The starting design was a 69-residue minibinder that laid two helices against a largely helical face of the flagellar protein FlgB from Algimonas.

Target sequence: MAHTVSLLDLSSNMARHAATRHSLISQNIANADTPGYKAQDVADFSAVMESQKLSGTDAGINPLEALDRPSVGSPNGNTVSLEDELMRGSKAQQDHELAVSIYRSTLTMMKTAVGKNL

Starting binder: MKSKKERLKSLADSLSEARKSFEEVREFLARTGPGLSEDGLELVRFFAEVFNEVERQLREALEEVKKED

Predicted complex (target, then binder):
């Protein structure tokens, strides 16, 4: 079942990516009042997937690398929008929960398939 | 060596377990609504494709065991 192994890898990587994004969002929120602070993020997961598919190796975009998030700065140089970060945090948490749920289901399917030599 | 009856039960249980885990993900999606990213939705599409293939293989295995003497 080559597709189940691919799904395990993809769901695992998406869970890690979503957790990292959520951690950066928490950091951004903690610094929403810090003059000069620049909001941080990670590359979109789809961009990482596209890069890896083309190269066949993990030589492209690092999905866990913190990047400056493009944004219009406030007068004090801070780029955090608290309302946007709260929204993005909710989505990152939901993506993480989905990825974990799919990972667990895929493990169940692999265990049954391996036992049946599928 | 498992008996035909034991093998039929094992395959039926595997199919039921796989379907149950798939339905749990569907229930999560129903509760979550539009809160997922496009990447999340694409993962769901891939998951559905993998589940359909696993289900098909388990059903074929079940039918083959049923045909044995």
């Amino acid at each position: 079942m080559a597709h189940t192994v691919s799904l395990l890898d993809l769901s695992s990587n998406m869970a890690r990516h979503a957790a990292t994004r959520h951690s950066l969002i928490s950091q951004n929120i903690a610094n929403a009042d810090t003059p000069g602070y620049k909001a941080q993020d990670v590359a979109d997961f789809s961009a990482v997937m596209e890069s890896q598919k083309l190269s066949g190796t993990d030589a492209g975009i690092n999905p866990l690398e913190a990047l400056d998030r493009p944004s219009v700065g406030s007068p004090n140089g801070n780029t955090v929008s608290l309302e946007d970060e709260l929204m993005r945090g909710s989505k990152a948490q939901q993506d993480h929960e989905l990825a974990v749920s799919i990972y667990r289901s895929t493990l169940t399917m692999m265990k049954t398939a391996v036992g049946k030599n599928l | 060596m498992k008996s035909k009856k034991e093998r039929l039960k094992s395959l039926a249980d595997s199919l039921s377990e796989a379907r149950k885990s798939f339905e749990e993900v569907r229930e999560f999606l129903a509760r979550t609504g539009p809160g997922l990213s496009e990447d999340g939705l694409e993962l769901v599409r891939f998951f559905a494709e993998v589940f359909n293939e696993v289900e098909r293989q388990l059903r074929e295995a079940l039918e083959e065991v049923k045909k044995e003497d």

The binder's first helix ran along the target from Gln94 to Thr112. On its second helix, Leu43 nestled among target Leu10, Ser11, Met14, Ala99 and Ile102, while binder Phe47, Val50, Phe51 and Val54 gathered around target Met109. All structures and effects of swaps described here were computed predictions, not measurements. Each mutant was compared with the template it came from, meaning the best design so far, and swaps always refer to the binder.

The first mutant, L43W+F46S, was predicted to bind far worse. Trp43 reached only target Met14 and Phe45, and Ser46 gave up the phenylalanine's contacts with target Ser6, Leu7 and Leu10. Tryptophan may have been too bulky for the leucine's pocket, though either swap could have caused the drop.

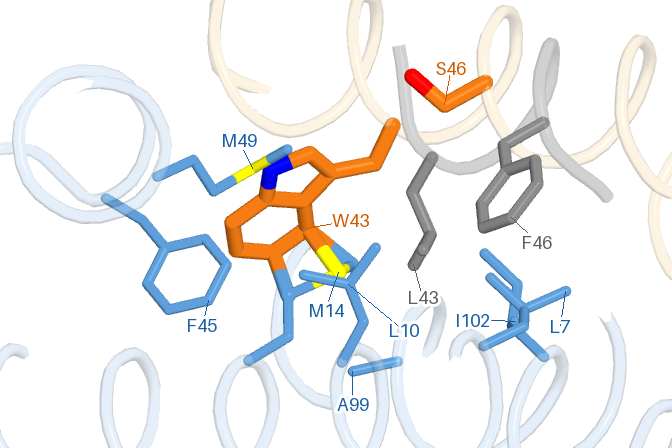
L43W+F46S near target Leu7, Leu10, Met14 and Phe45, with old side chains in gray, new ones in orange and target residues in blue. These views use one predicted model apiece and draw its polar contacts as dashes; the text follows the consensus of the predictions, so the two can differ.

T32I+V54I ranked higher and became the template. Ile32 lay against target Gln94, as threonine had, while Ile54 kept target Met109 but left Met1. Binder Leu58 also picked up target Thr112 and Lys116. Both swaps added hydrocarbon while preserving a branched shape, which perhaps seated the helices more snugly.

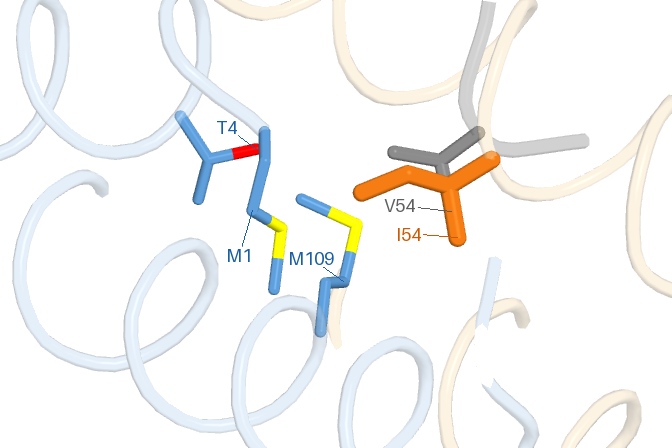
V54I beside target Met1, Thr4 and Met109.

With L29F+L43K, predicted affinity decreased sharply. No reliable pose emerged, so the new contacts were unknown. Binder Leu29 had rested on target Leu98, and Leu43 had filled a mostly nonpolar pocket, where burying a charged lysine would probably be costly.

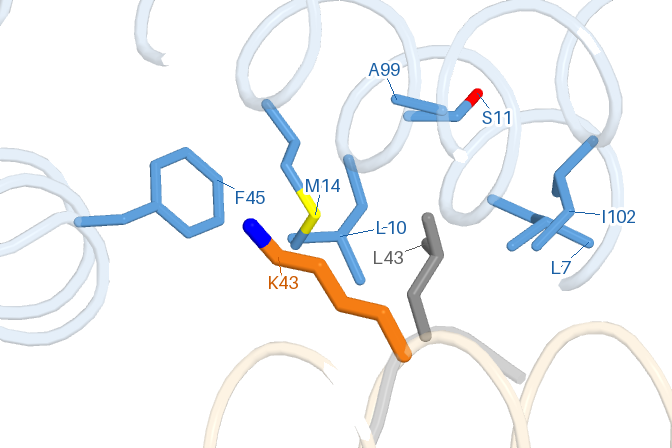
L43K laid onto the template's pose, among target Leu10, Met14, Ala99 and Ile102.

F46M+F51L was predicted to impair binding severely. Met46 retained target Leu7 and Leu10 but lost His3 and Ser6, while Leu51 still met target Met109. On the other helix, binder Ser21 lost its hydrogen bond to target Ser105. Both replacements were hydrophobic, which suggested that shape mattered too at one or both sites.

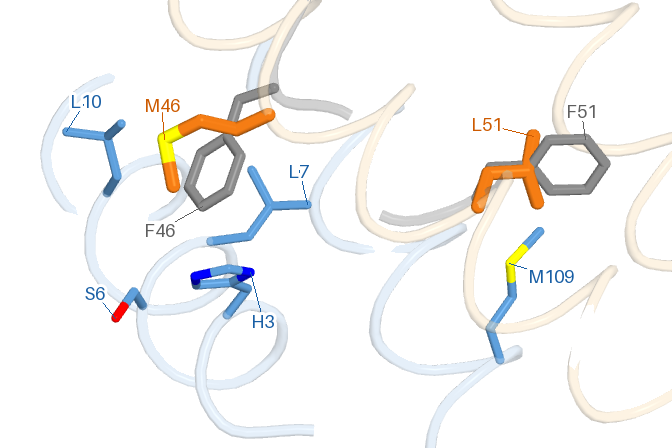
F46M+F51L with target His3, Ser6, Leu7, Leu10 and Met109.

The mutant F28S+F46L ranked lower. Position 28 traded packing against target Glu97 and Leu98 for a hydrogen bond to Ser101, and Leu46 only grazed target Leu7. The new bond apparently did not make up for what was lost, though the cost could not be assigned to either ring.

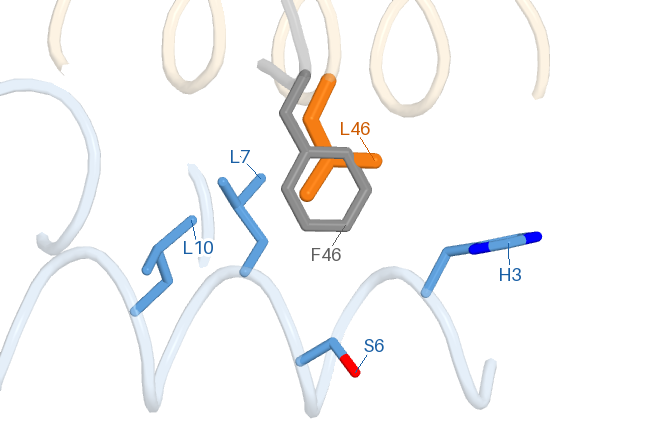
F46L next to target His3, Ser6, Leu7 and Leu10.

S10A+S21I+G40K+L58Q was predicted to be very harmful. This mutant could not be placed on the target with confidence. It removed the hydroxyls that bonded binder Ser10 to target Lys116 and binder Ser21 to target Ser105. It also put a charge near target Met14 and Leu98 and made the well-packed binder position 58 polar. Any of these could have contributed.

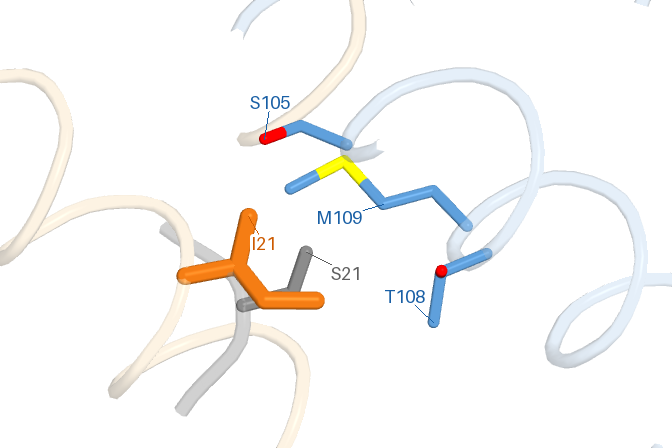
S21I with target Ser105, Thr108 and Met109.

Predicted affinity increased with R7K+S14G+G40Q+F46A, and all four swaps entered the template. Binder Gly40 had only brushed the target, whereas Gln40 lay against target Leu98 and hydrogen-bonded to Asp95, which lost its bond to binder Ser37. Position 7 still made no lasting contact, and Gly14 and Ala46 shed most of their predecessors' packing. Glutamine was thus a plausible source of the gain, though it was never tested alone. The ring at 46 was evidently dispensable in this setting.

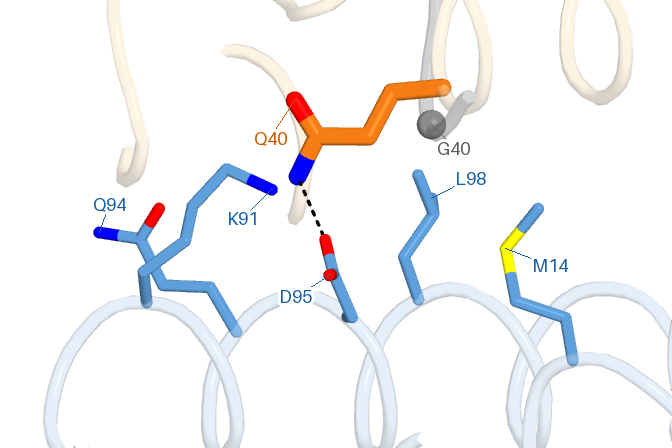
G40Q among target Met14, Asp95 and Leu98.

I32T+Q40G+A46F+I54V, which restored four starting residues, ranked far lower. Gly40 could not keep the bond to target Asp95, Thr32 stayed on target Gln94, and Val54 stayed on target Met109. Phe46 regained target Ser6, Leu7 and Leu10 without rescuing the mutant. R7K and S14G, both still present, were therefore not enough to sustain the template's advantage.

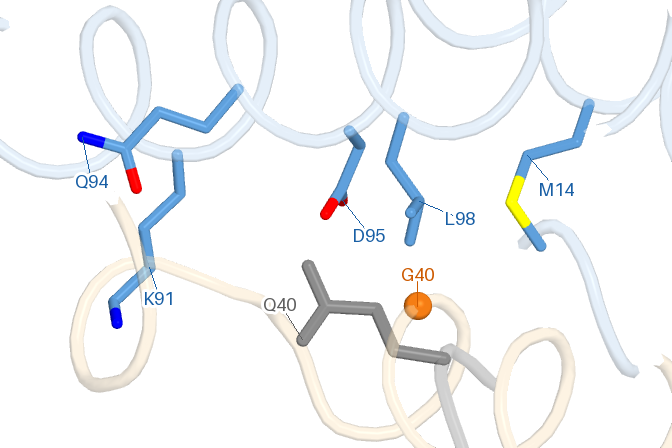
Q40G near target Met14, Asp95 and Leu98.

V25T+I32Q was predicted to bind much worse. Thr25 touched target Ser101 and Ile102 just as valine had, but Gln32 kept little contact with target Gln94. Threonine is close to valine in shape, so any penalty there may have come from burying a hydroxyl. Looser packing at 32 was another candidate.

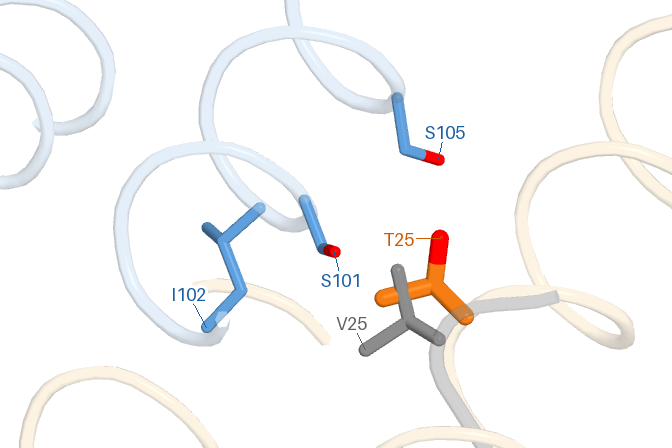
V25T facing target Ser101, Ile102 and Ser105.

For E17F+F22E+F51H+L58R, predicted affinity decreased steeply. There was no dependable pose to inspect. In the template, Glu17 had leaned on target Thr108, Phe22 had skimmed target Ser105, and Phe51 and Leu58 had covered target Met109, Thr112, Lys116 and Leu118. Making three hydrophobic residues polar or charged may have disturbed the interface or the binder's own fold.

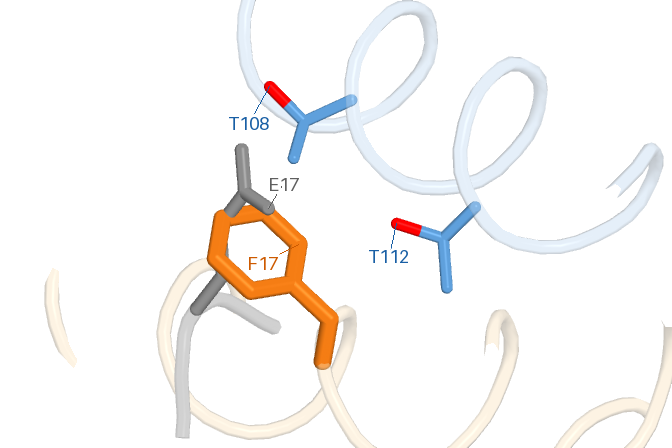
E17F beside target Thr108 and Thr112.

E17N+V25N+I32H+V50W was predicted to be strongly harmful. Yet it added hydrogen bonds: Asn25 to target Ser101 and Ser105, His32 to target Gln94, and Trp50 to target Thr4. Meanwhile, position 25 lost target Ile102, Asn17 hardly reached target Thr108, and binder Phe47 came off target Met109. Interface hydrogen bonds replace bonds to water, so they may have gained too little to offset the lost packing.

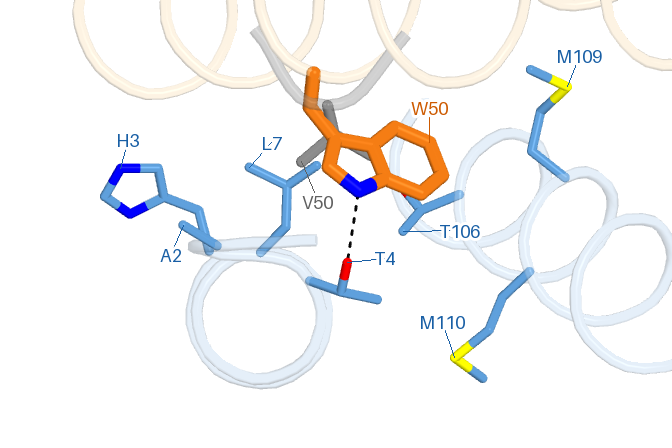
V50W among target Thr4, Leu7, Thr106 and Met109.

D39T+Q40Y ranked much lower than the template. Position 39 moved from target Phe45 to Met14. Tyr40 still lay against target Leu98, but its hydrogen bond went to the backbone of target Met14 instead of Asp95. The rigid ring may have shifted the binder, since binder Ser21 also lost its bond to target Ser105.

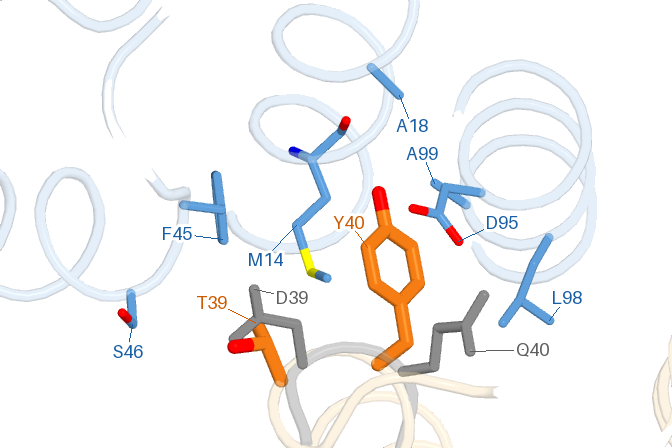
D39T+Q40Y with target Met14, Phe45, Asp95 and Leu98.

The pair D39N+L43W was predicted to impair binding greatly. The modelled complex was too uncertain to show what became of the contact between binder position 39 and target Phe45, or of the pocket around binder position 43. A second poor result with tryptophan there was consistent with crowding, although it again came with another swap.

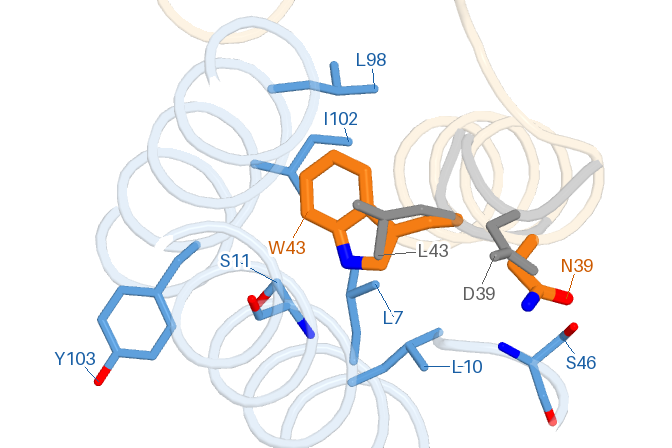
D39N+L43W laid onto the template's pose, near target Leu10, Ser11, Ser46 and Ile102.

G14I+F28H+L43H+V50Y was predicted to bind far worse, and it yielded no trustworthy pose. Polar histidines replaced both the ring lying on target Glu97 and Leu98 and the leucine in the pocket. The other swaps added bulk near target Thr112 and Leu7. Polarity and crowding were both reasonable suspects.

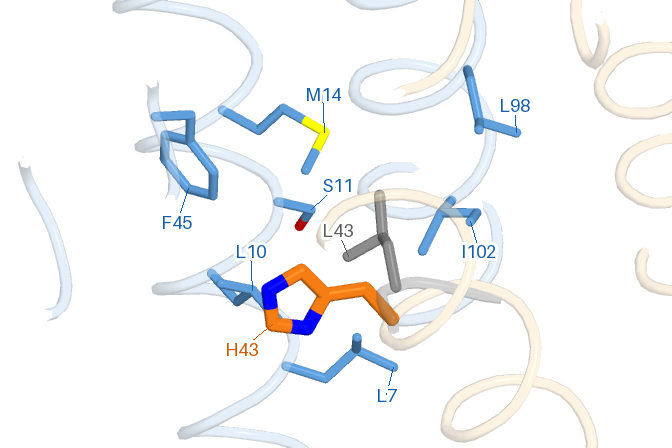
L43H laid onto the template's pose, with target Leu10, Ser11, Met14 and Ile102.

Predicted affinity decreased greatly with L43A+F51K. Ala43 reached only target Met14, letting go of the rest of the leucine's pocket. Lys51 still touched target Met109, but brought a charge to a nonpolar contact. An underfilled pocket, a misplaced charge or both could explain the result.

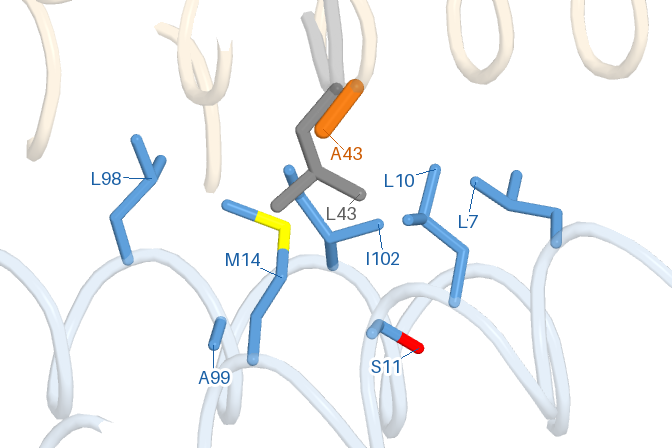
L43A among target Leu10, Ser11, Met14, Ala99 and Ile102.

L15I+E27P+F28K+D39L was predicted to be harmless, ranking about level with the template, which was retained. Positions 15 and 27 had no lasting target contact before or after, and the contacts did not explain why proline, usually disruptive in a helix, was tolerated. Lys28 kept the ring's contacts with target Glu97 and Leu98, presumably through its long carbon chain. Leu39 held target Phe45 and added Met14 and Met49, so gains and losses may have cancelled.

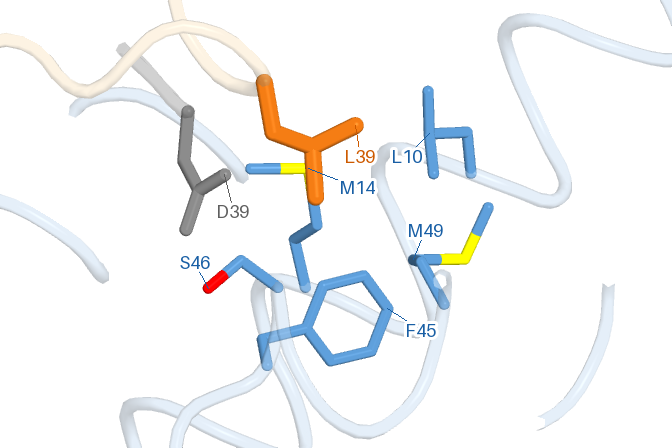
D39L beside target Met14, Phe45 and Met49.

Q40D+A61S ranked far lower, with no convincing placement on the target. Binder Gln40 had hydrogen-bonded to target Asp95, whereas the shorter, negatively charged aspartate would be expected to repel it. Binder Ala61 had only grazed target Leu118, making position 40 the likelier cause.

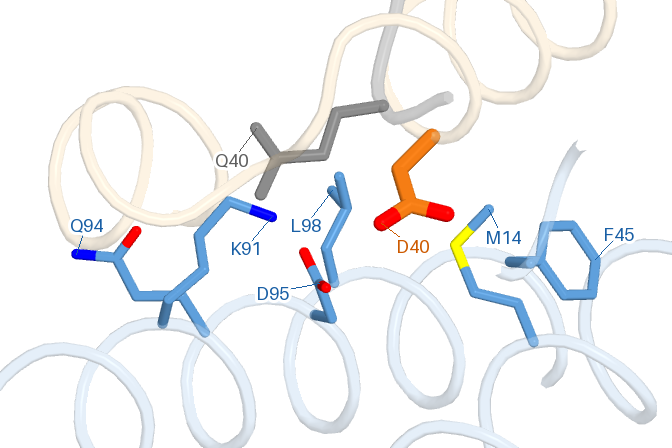
Q40D near target Lys91, Asp95 and Leu98.

The best design overall was the seventh mutant, which carried R7K+S14G+T32I+G40Q+F46A+V54I relative to the start. It was predicted to bind far better than the starting design, with a confidently modelled interface.

Final binder: MKSKKEKLKSLADGLSEARKSFEEVREFLARIGPGLSEDQLELVRAFAEVFNEIERQLREALEEVKKED

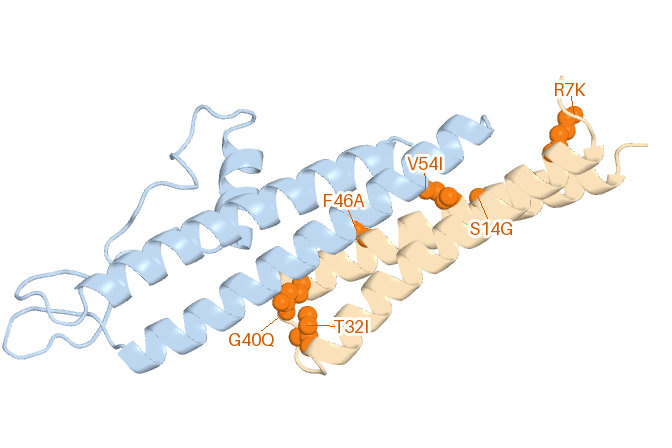
The final complex, with the target in pale blue, the binder in pale orange and side chains that differ from the start as orange spheres.

Against this target, the predictions favored a hydrophobic strip covering target Leu7, Leu10, Met14, Leu98, Ile102 and Met109. On the binder, that meant leucine at 43, phenylalanines at 47 and 51, and branched nonpolar residues at 25, 29, 32, 44, 50, 54 and 58. Beside this strip, the best design placed neutral hydrogen-bonding groups: Gln40 for target Asp95, Ser21 for target Ser105 and Ser10 for target Lys116. In the combinations tried, binder positions 14 and 46 could be small, 28 could be lysine and 39 could be leucine.

The predictions disfavored every mutant that replaced binder Leu43 or Phe51, as well as those with polar residues at 25 or 58 or an acid at 40. Because swaps always came in groups, these preferences remained inferences. Taken together, they favored keeping a leucine-sized hydrophobe in the pocket, keeping charges out of the nonpolar center, and not trading packing for extra hydrogen bonds.